# Reading an antibody interface on a DUF2750 domain-containing protein

Target, a DUF2750 domain-containing protein from Alteromonadales: MRKISENDVQNFIKPYIGKVVSRVRQGHGSAIFLEVDDLTIMIEWSWRVEKGNEIAFGSWSDSSMFKSYLDTLHGLFISNISFQSRLPEVVVELSGNTWVCSFSTVEGDPEWALITPSNTLLSKSGFLAFE

Starting binder, an antibody Fv with a heavy chain (HC) and a light chain (LC), each numbered sequentially from its own first residue: VH: QVQLQQSGADLVRPGASVKLSCTASGFTITPYWMHWVKQRPEQGLEWIGRILPAIGRTKYAPKFQDKATLTADTSSNTAYLQLSSLTSEDTAVYYCGRELDAISWGQGTTLTVSS VL: DIVMTQSQKLMSTSVGDRVSITCKASQIVGNEVAWYQQKPGQSPKPLIYLASTRDTGVPDRFTGSGSGTDFTLTINNVQSDDLADYFCLQSYGYPATFGAGTKLELK

Predicted structure:
């Protein structure tokens, strides 16, 4: 496992600050994918979207509304990407007072990934790691 | 032109192993779940598993846990299905697919296991 | 495993007809159902994903409906080119599972 620094993480994230969400897709296992330039943000199973001080929708929301809910993320831009909890979860801060948050509830490592053509940032064995 | 090109038909003996390939053109497999399914006339379509090529993360149907191994090589833009300890029950057409909104499948590979 | 039941294995129809193919899940799968068309010797082709959204290039005479456990693929104004097997797929749970298929033939 490659040891990473806070600077390594910031250098990975920085090119995507201010970039727009060009596509939102739903995948197997209630996954959500946000495409931003050549970055793909993938969160499996349990996630939520916060708007202001409320949960706007999430992985358990009414499926009949999912397309309209996901469409609300299209065109927003990334303000920040941060990490929280002892086993790191990802928080994607978007414009429009909007946050996309992972809350993994399945055995193993938290199942989110930030995927670029050169490498991938993920949560593994209690740490942020590149692969 | 988005396409998945699968390896050609293969005839193998029982007990052997085989590695089927699925090469993408027109997109990179790296950020997509790549699925594999098995199709037999009497058994229909059965999901084998999926892989996220960026990190090699896999999920398998329990039935295939000890039969199938999914791998991917992002540098060659190719996903692989390895089947071990082949028996006549493994005779089937195997499809790989990219999950974008829907799953789009390759042309399939016919595997025949015969003594 | 979640069982996807297509109760009709064979349906006979005529050009111009309206046909409805059903698929029932053994438990709630939300909207995570897709429909596939497969002709002899060909790979399955996606028609519908997320229960009701047509894949790119699919004619609007194909519509999907339903949520939860009961799903329907409707083909309006059936064409001879629509002769095929039709499968539902749920992708909510692990493993993903397919229906056994419904064969559509012309009278």
């Amino acid at each position: 496992m490659r040891k990473i620094s806070e600077n390594d993480v910031q250098n990975f994230i920085k090119p995507y600050i201010g970039k727009v969400v060009s596509r939102v897709r739903q995948g197997h296992g209630s996954a959500i994918f946000l495409e931003v330039d050549d970055l793909t943000i993938m969160i499996e199973w349990s996630w939520r979207v916060e708007k202001g001080n409320e949960i706007a929708f999430g992985s358990w929301s009414d499926s009949s509304m999912f397309k309209s809910y996901l469409d609300t993320l299209h065109g927003l831009f990334i303000s920040n990407i941060s990490f929280q909890s002892r086993l790191p979860e990802v928080v994607v801060e978007l414009s429009g007072n909007t946050w996309v948050c992972s809350f993994s509830t399945v055995e193993g490592d938290p199942e989110w990934a930030l995927i670029t053509p050169s490498n991938t940032l993920l949560s593994k064995s209690g740490f942020l790691a590149f692969e | 032109q988005v396409q998945l090109q699968q390896s050609g038909a293969d005839l193998v003996r029982p007990g052997a192993s085989v590695k089927l390939s699925c090469t993408a053109s027109g997109f990179t497999i790296t950020p997509y779940w790549m699925h594999w399914v098995k199709q037999r006339p009497e058994q229909g379509l059965e999901w084998i598993g999926r892989i996220l090529p960026a990190i090699g993360r896999t999920k398998y149907a329990p039935k295939f846990q000890d039969k199938a191994t999914l791998t991917a090589d992002t540098s060659s833009n190719t996903a692989y299905l390895q089947l071990s300890s082949l028996t006549s029950e493994d005779t089937a057409v195997y499809y790989c697919g990219r999950e974008l909104d829907a799953i789009s499948w390759g042309q399939g590979t016919t595997l025949t296991v015969s003594s | 495993d979640i069982v996807m039941t297509q109760s009709q294995k064979l349906m006979s129809t005529s050009v111009g007809d309206r046909v409805s193919i059903t698929c029932k899940a053994s438990q709630i799968v939300g909207n995570e159902v897709a429909w596939y068309q497969q002709k002899p010797g060909q790979s399955p082709k996606p028609l519908i994903y997320l229960a009701s959204t047509r894949d790119t290039g699919v004619p609007d005479r194909f519509t999907g409906s339903g949520s939860g456990t009961d799903f329907t693929l409707t083909i309006n104004n059936v064409q001879s080119d629509d002769l095929a097997d039709y499968f539902c797929l749920q992708s909510y749970g692990y493993p993903a599972t397919f229906g056994a298929g419904t064969k559509l033939e012309l009278k």

All structures and effects described here are computed by a prediction model, and no experiment has confirmed any of them.

## CDR-L1, beside the target's glycines

Step 1 makes a single mutation, E32K, in CDR-L1 of LC. The predicted effect is positive, and Lys32 enters the baseline. In the starting design, Glu32 hydrogen-bonds to the target's Gln26 and Ser30. Lys32 instead uses its side chain to hydrogen-bond to the target's backbone at Gly27 and Gly29. Glycine has no side chain to offer, so a long polar residue that can reach the backbone probably suits this stretch. The change is not free of losses: the side chains of HC Glu99 and LC Asn31 give up hydrogen bonds to the backbone of the target's His28 and Ser63, respectively. HC Trp33, meanwhile, gains a contact with the target's Met42.

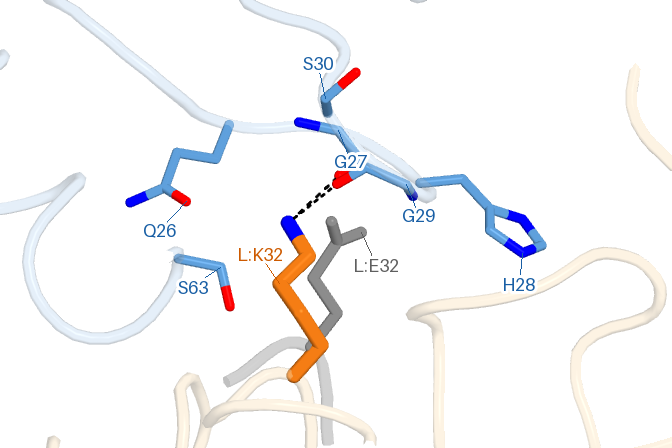
Close-up of LC E32K, with the old side chain in gray, the new one in orange and the target's Gln26, Gly27, His28, Gly29, Ser30 and Ser63 in blue. Here and below, any dashes link polar atoms that lie close in one sampled model; the discussion ignores those that don't recur across predictions.

## CDR-H3, facing the target's arginines

Step 2 pairs L100Y in CDR-H3 of HC with A96Y in CDR-L3 of LC. The pair is a poorer predicted binder than the baseline, which stays as it is. At HC position 100, Leu rests against the target's Arg23. Tyr100 keeps that contact, adds a hydrogen bond to Arg23 and also reaches Arg25. LC Tyr96 now sits firmly against the target's His28, where Ala96 made only slight contact. On paper these are gains, yet HC Trp33 loses its contact with Gly27 and HC Trp47 loses its contact with His28. The two large aromatic side chains may disturb neighbors that were already well placed, but the step cannot say which of them matters more.

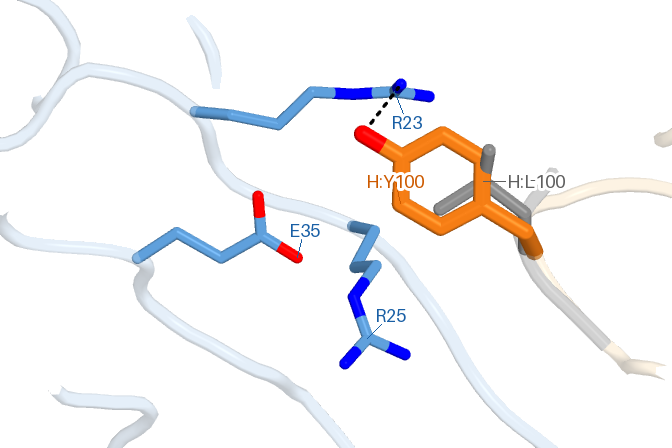
Close-up of HC L100Y with the target's Arg23, Arg25 and Glu35.

Step 3 combines E99N in CDR-H3 of HC with G93H in CDR-L3 of LC. Together they are predicted to weaken binding strongly, and neither is kept. HC Glu99 lies lightly against the target's Arg25, Gln26, Gly27 and His28, whereas Asn99 keeps only a slight touch on Arg25. LC His93 still makes the backbone hydrogen bond to the target's His28 that Gly93 made. Farther off, HC Trp33 and Leu52 both lose contact with Met42. Asn is neutral, so the loss of a negative charge near Arg25 is a plausible part of the problem, though the His mutation may contribute too.

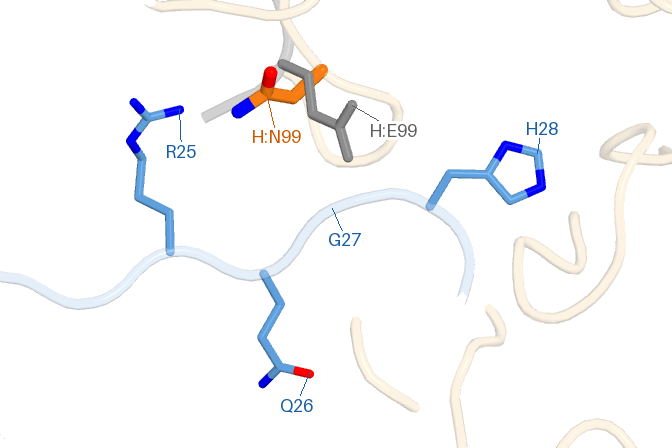
Close-up of HC E99N with the target's Arg25, Gln26, Gly27 and His28.

Step 4 returns to the same HC position with E99R alone. Predicted affinity is again much lower, and the baseline keeps Glu99. This time nothing else changes, so the result belongs to this mutation. The model does not place the Arg99 side chain with confidence, which means its contacts cannot be read. Charge offers a likely reason: Arg replaces a negative side chain with a positive one in a region where the target already presents Arg23 and Arg25.

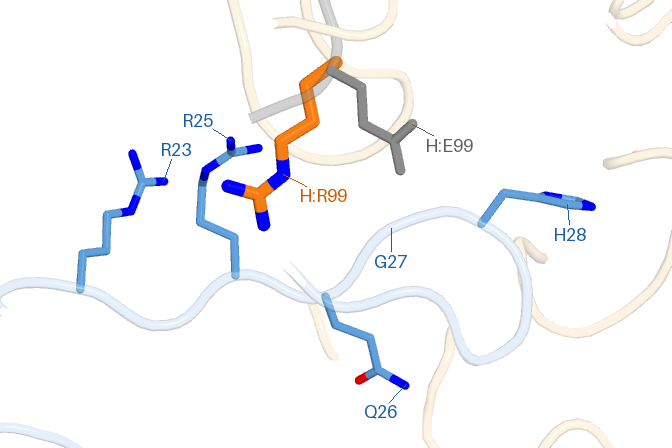
Close-up of HC E99R with the target's Arg23, Arg25, Gln26, Gly27 and His28.

## CDR-L2 and CDR-H2, on either side

Step 5 tests L50F in CDR-L2 of LC. The predicted effect is neutral, so Leu50 remains. Both side chains rest on the target's Gln26. With Phe50 in place, HC Glu99 gains contact with Gly27 and the backbone of LC Asn31 gains a hydrogen bond to Ser63, but these additions bring no predicted benefit. One hydrophobic residue seems to do the job here about as well as the other.

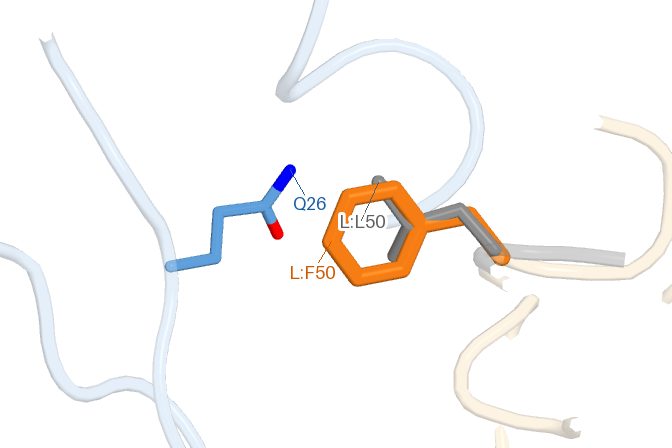
Close-up of LC L50F with the target's Gln26.

Step 6 joins R50E in CDR-H2 of HC with P95F in CDR-L3 of LC. The double mutant is predicted to destabilize the complex, and the baseline is unchanged. HC Arg50 forms a salt bridge with the target's Glu44. Glu50 cannot do so, and it turns to His28, making a hydrogen bond and a packing contact. HC Lys59 picks up a salt bridge with Glu44, but HC Trp33 loses its contacts with Gly27, His28 and Ala31. LC Phe95 touches His28 only slightly, just as Pro95 did. Putting a negative side chain opposite Glu44 is the likelier source of trouble, although the two mutations are not tested apart.

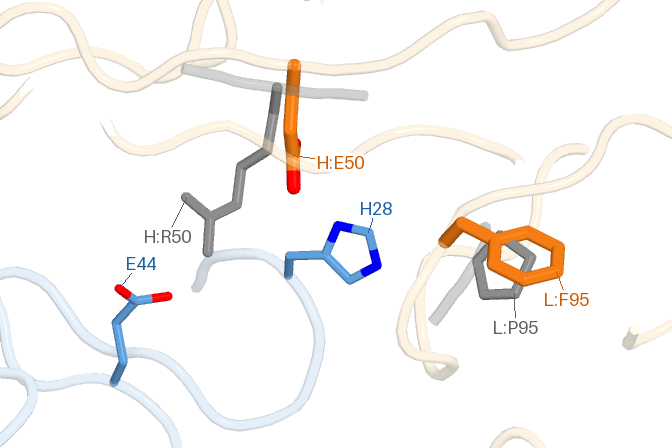
Close-up of HC R50E and LC P95F with the target's His28 and Glu44.

## CDR-H3 and CDR-L3 across the center

Step 7 brings L100D in CDR-H3 of HC together with S91Y in CDR-L3 of LC. The combination is a better predicted binder, and both mutations join the baseline. HC Asp100 forms salt bridges with the target's Arg23 and Arg25, where Leu100 only rested against Arg23. It also lies near Glu35, which carries the same charge, so the site is not ideal in every respect. LC Tyr91 keeps what Ser91 had: contact with His28 and a backbone-to-backbone hydrogen bond with Gly29. Opposite charges meeting at the arginines probably help, but the share owed to Tyr91 remains unknown.

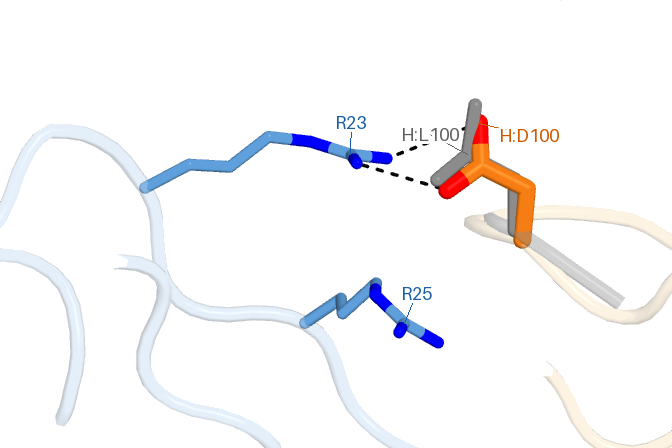
Close-up of HC L100D with the target's Arg23 and Arg25.

Step 8 goes back to CDR-L2 of LC with L50M. Predicted affinity is essentially unchanged, and Leu50 stays. Met50 holds the contact with Gln26 and extends to the target's Lys67. Elsewhere the exchanges run both ways: HC Asp100 loses its salt bridge with Arg25, while HC Asp101 gains contact with Arg25 and a side-chain hydrogen bond to the backbone of Gln26. Such mixed changes fit a neutral result.

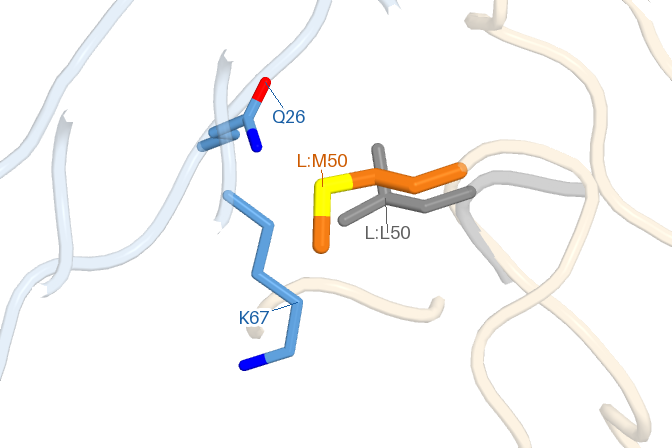
Close-up of LC L50M with the target's Gln26 and Lys67.

Step 9 changes both residues introduced in step 7, with D100F in HC and Y91L in LC. The predicted effect is negative, and the baseline retains Asp100 and Tyr91. HC Phe100 still packs against Arg23 and Arg25, but the salt bridges are gone. LC Leu91 preserves the contact with His28 and the backbone bond with Gly29. The backbone hydrogen bond from HC Pro31 to Arg25 also disappears, as does the contact between HC Ile55 and Leu122. An uncharged ring cannot replace Asp's charge beside two arginines, which may explain much of the drop, though Leu91 could share in it.

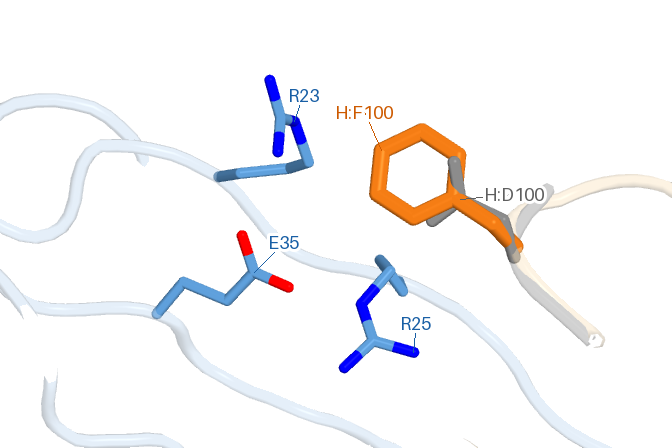
Close-up of HC D100F with the target's Arg23, Arg25 and Glu35.

## CDR-H1 and the light-chain rim

Step 10 makes W33F in CDR-H1 of HC. This mutation is predicted to strengthen binding, and Phe33 becomes part of the baseline. Trp33 touches the target's Gly27, His28, Ala31, Phe33 and Glu44, while the new Phe33 keeps only His28, Ala31 and the target's own Phe33. A shorter contact list does not explain a gain. The smaller aromatic ring may simply fit better among these residues, but that is a guess.

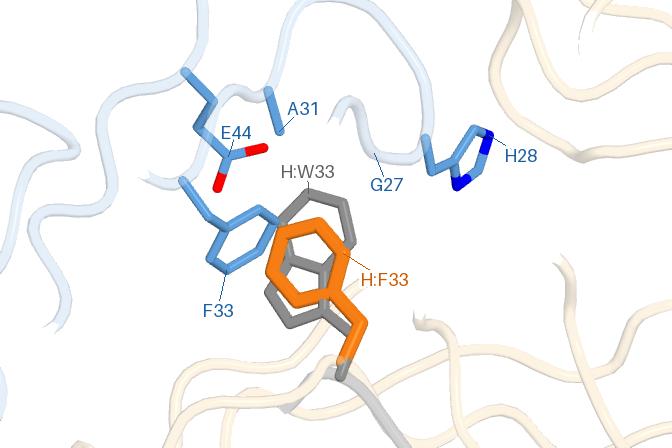
Close-up of HC W33F with the target's Gly27, His28, Ala31, Phe33 and Glu44.

Step 11 introduces Y92K in CDR-L3 of LC. It makes no real difference to predicted affinity, and Tyr92 is retained. Tyr92 makes slight contact with the target's His28 and Gly29; Lys92 does the same and also grazes Ser63. A side chain with so little contact at the edge has little to lose when it is exchanged.

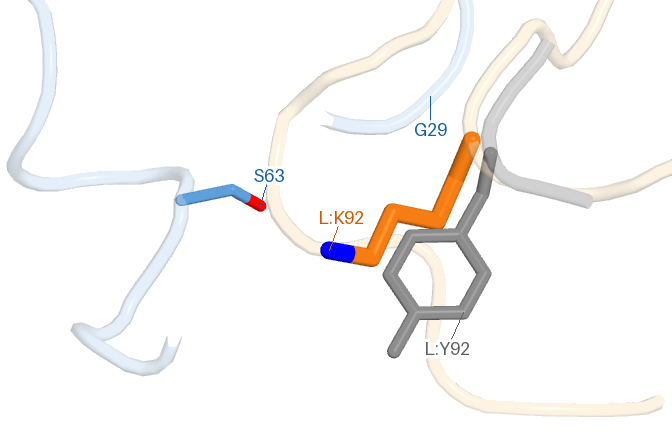
Close-up of LC Y92K with the target's Gly29 and Ser63.

Step 12 pairs Y32V in CDR-H1 with D100N in CDR-H3, both in HC. The pair is predicted to bind about as well as the baseline, which is left alone. Val32 only grazes the target's Arg25, against which Tyr32 packs. Asn100 replaces the two salt bridges with one hydrogen bond to Arg23, but it also removes the like charge near Glu35. That relief may offset the lost attraction. Because the mutations come together, opposing effects could also be hidden in the total.

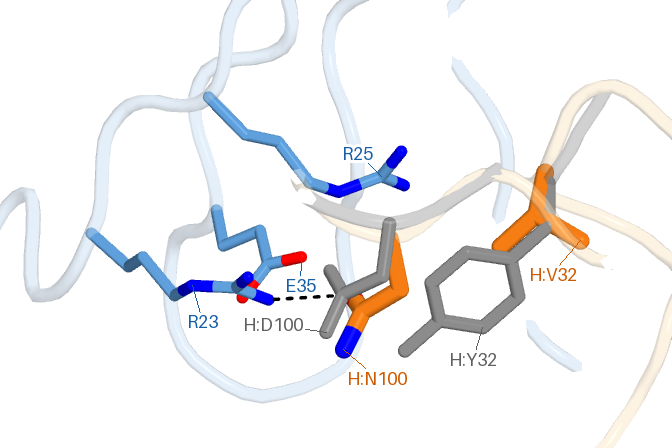
Close-up of HC D100N and Y32V with the target's Arg23, Arg25 and Glu35.

Step 13 combines Y32W in CDR-H1 of HC with Y94R in CDR-L3 of LC. No meaningful change is predicted, and neither mutation is adopted. HC Trp32 packs on Arg25 as Tyr32 does, and LC Arg94 rests on His28 as Tyr94 does. HC Arg50 gains contact with His28, and HC Asp100 no longer sits close to Glu35. With the main contacts at both mutated positions preserved, a flat result is unsurprising.

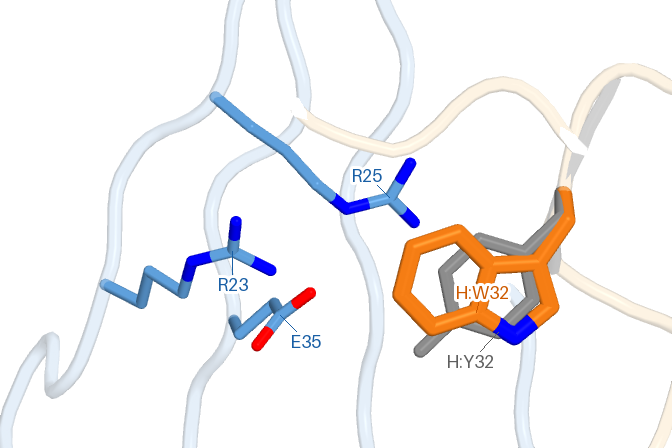
Close-up of HC Y32W with the target's Arg23, Arg25 and Glu35.

Step 14 takes LC position 94 by itself, with Y94W. Predicted binding stays level, and Tyr94 remains. Trp94 keeps the contact with His28, and HC Arg50 again gains one there. Trading one aromatic side chain for a larger one appears to add nothing that matters.

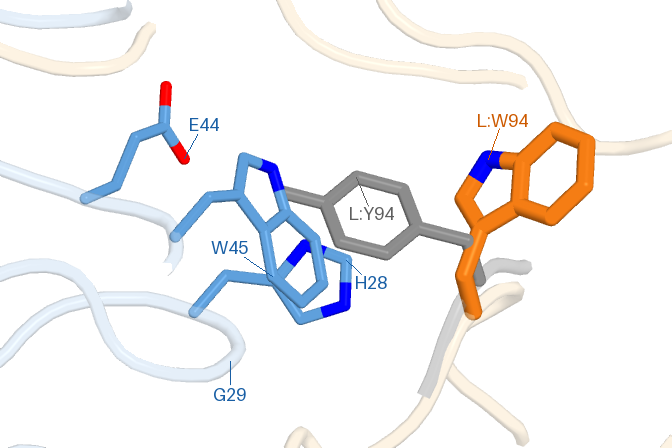
Close-up of LC Y94W with the target's His28, Gly29, Glu44 and Trp45.

Step 15 makes N31S in CDR-L1 of LC. The predicted effect is negligible, and Asn31 is kept. Asn31 packs on the target's Ser64, while the shorter Ser31 only brushes Ser63 and Ser64. The contact given up is evidently minor in the model.

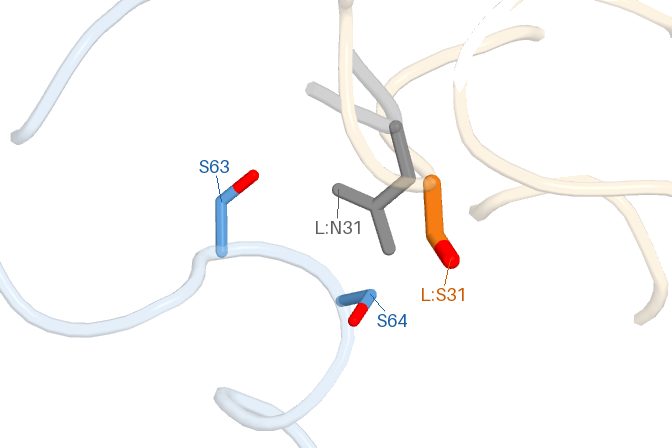
Close-up of LC N31S with the target's Ser63 and Ser64.

The overall best design carries E32K and S91Y in LC, and L100D and W33F in HC. It is a far better predicted binder than the starting design: VH: QVQLQQSGADLVRPGASVKLSCTASGFTITPYFMHWVKQRPEQGLEWIGRILPAIGRTKYAPKFQDKATLTADTSSNTAYLQLSSLTSEDTAVYYCGREDDAISWGQGTTLTVSS VL: DIVMTQSQKLMSTSVGDRVSITCKASQIVGNKVAWYQQKPGQSPKPLIYLASTRDTGVPDRFTGSGSGTDFTLTINNVQSDDLADYFCLQYYGYPATFGAGTKLELK

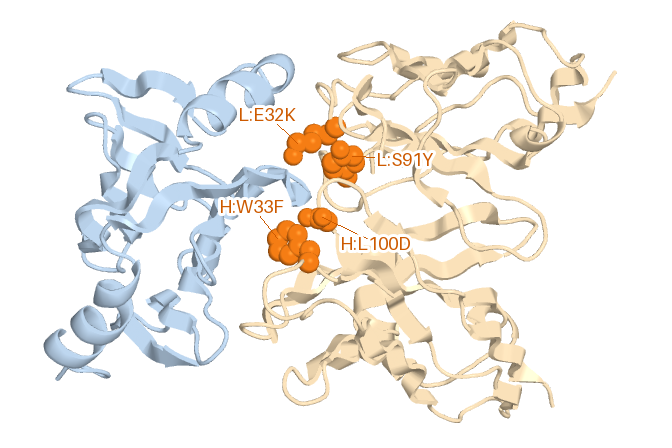
The whole final complex, with the target in pale blue, the binder in pale orange and the side chains that differ from the start as orange spheres.

## What this target wants from a binder

The predictions favor negative charge in CDR-H3, facing the target's Arg23 and Arg25. HC Glu99 is the clearest case: Arg alone is much worse, and Asn is much worse in a pair. At HC position 100, Asp arrives in a favorable pair, and the aromatic replacements Tyr and Phe both appear in unfavorable ones. Asn100 holds level alongside Y32V, so a polar residue may suffice there, and a full charge is not proven essential.

Near the target's Glu44, the predictions favor keeping HC Arg50 positive, with the caution that R50E is tested only beside P95F. In CDR-H1, Phe33 is preferred to Trp33, a reminder that more contacts need not mean stronger predicted binding. In CDR-L1, Lys32 is favored over Glu32, since it can reach the backbone around the target's glycines.

Other positions are more forgiving. LC position 50 accepts Leu, Phe or Met against Gln26, and LC positions 31, 92 and 94 tolerate the changes tried. HC position 32 also seems flexible, though it is tested only in pairs. LC Tyr91 is worth keeping, but its own contribution is never isolated. The hydrophobic contacts of HC Leu52, Ala54 and Ile55 with the target's Met42, Ile115, Thr120 and Leu122 are present in the best design but are never mutated, so their importance remains open.

What the predictions advise against is positive charge at HC position 99 and, more tentatively, negative charge at HC position 50 or bulky aromatics at HC position 100.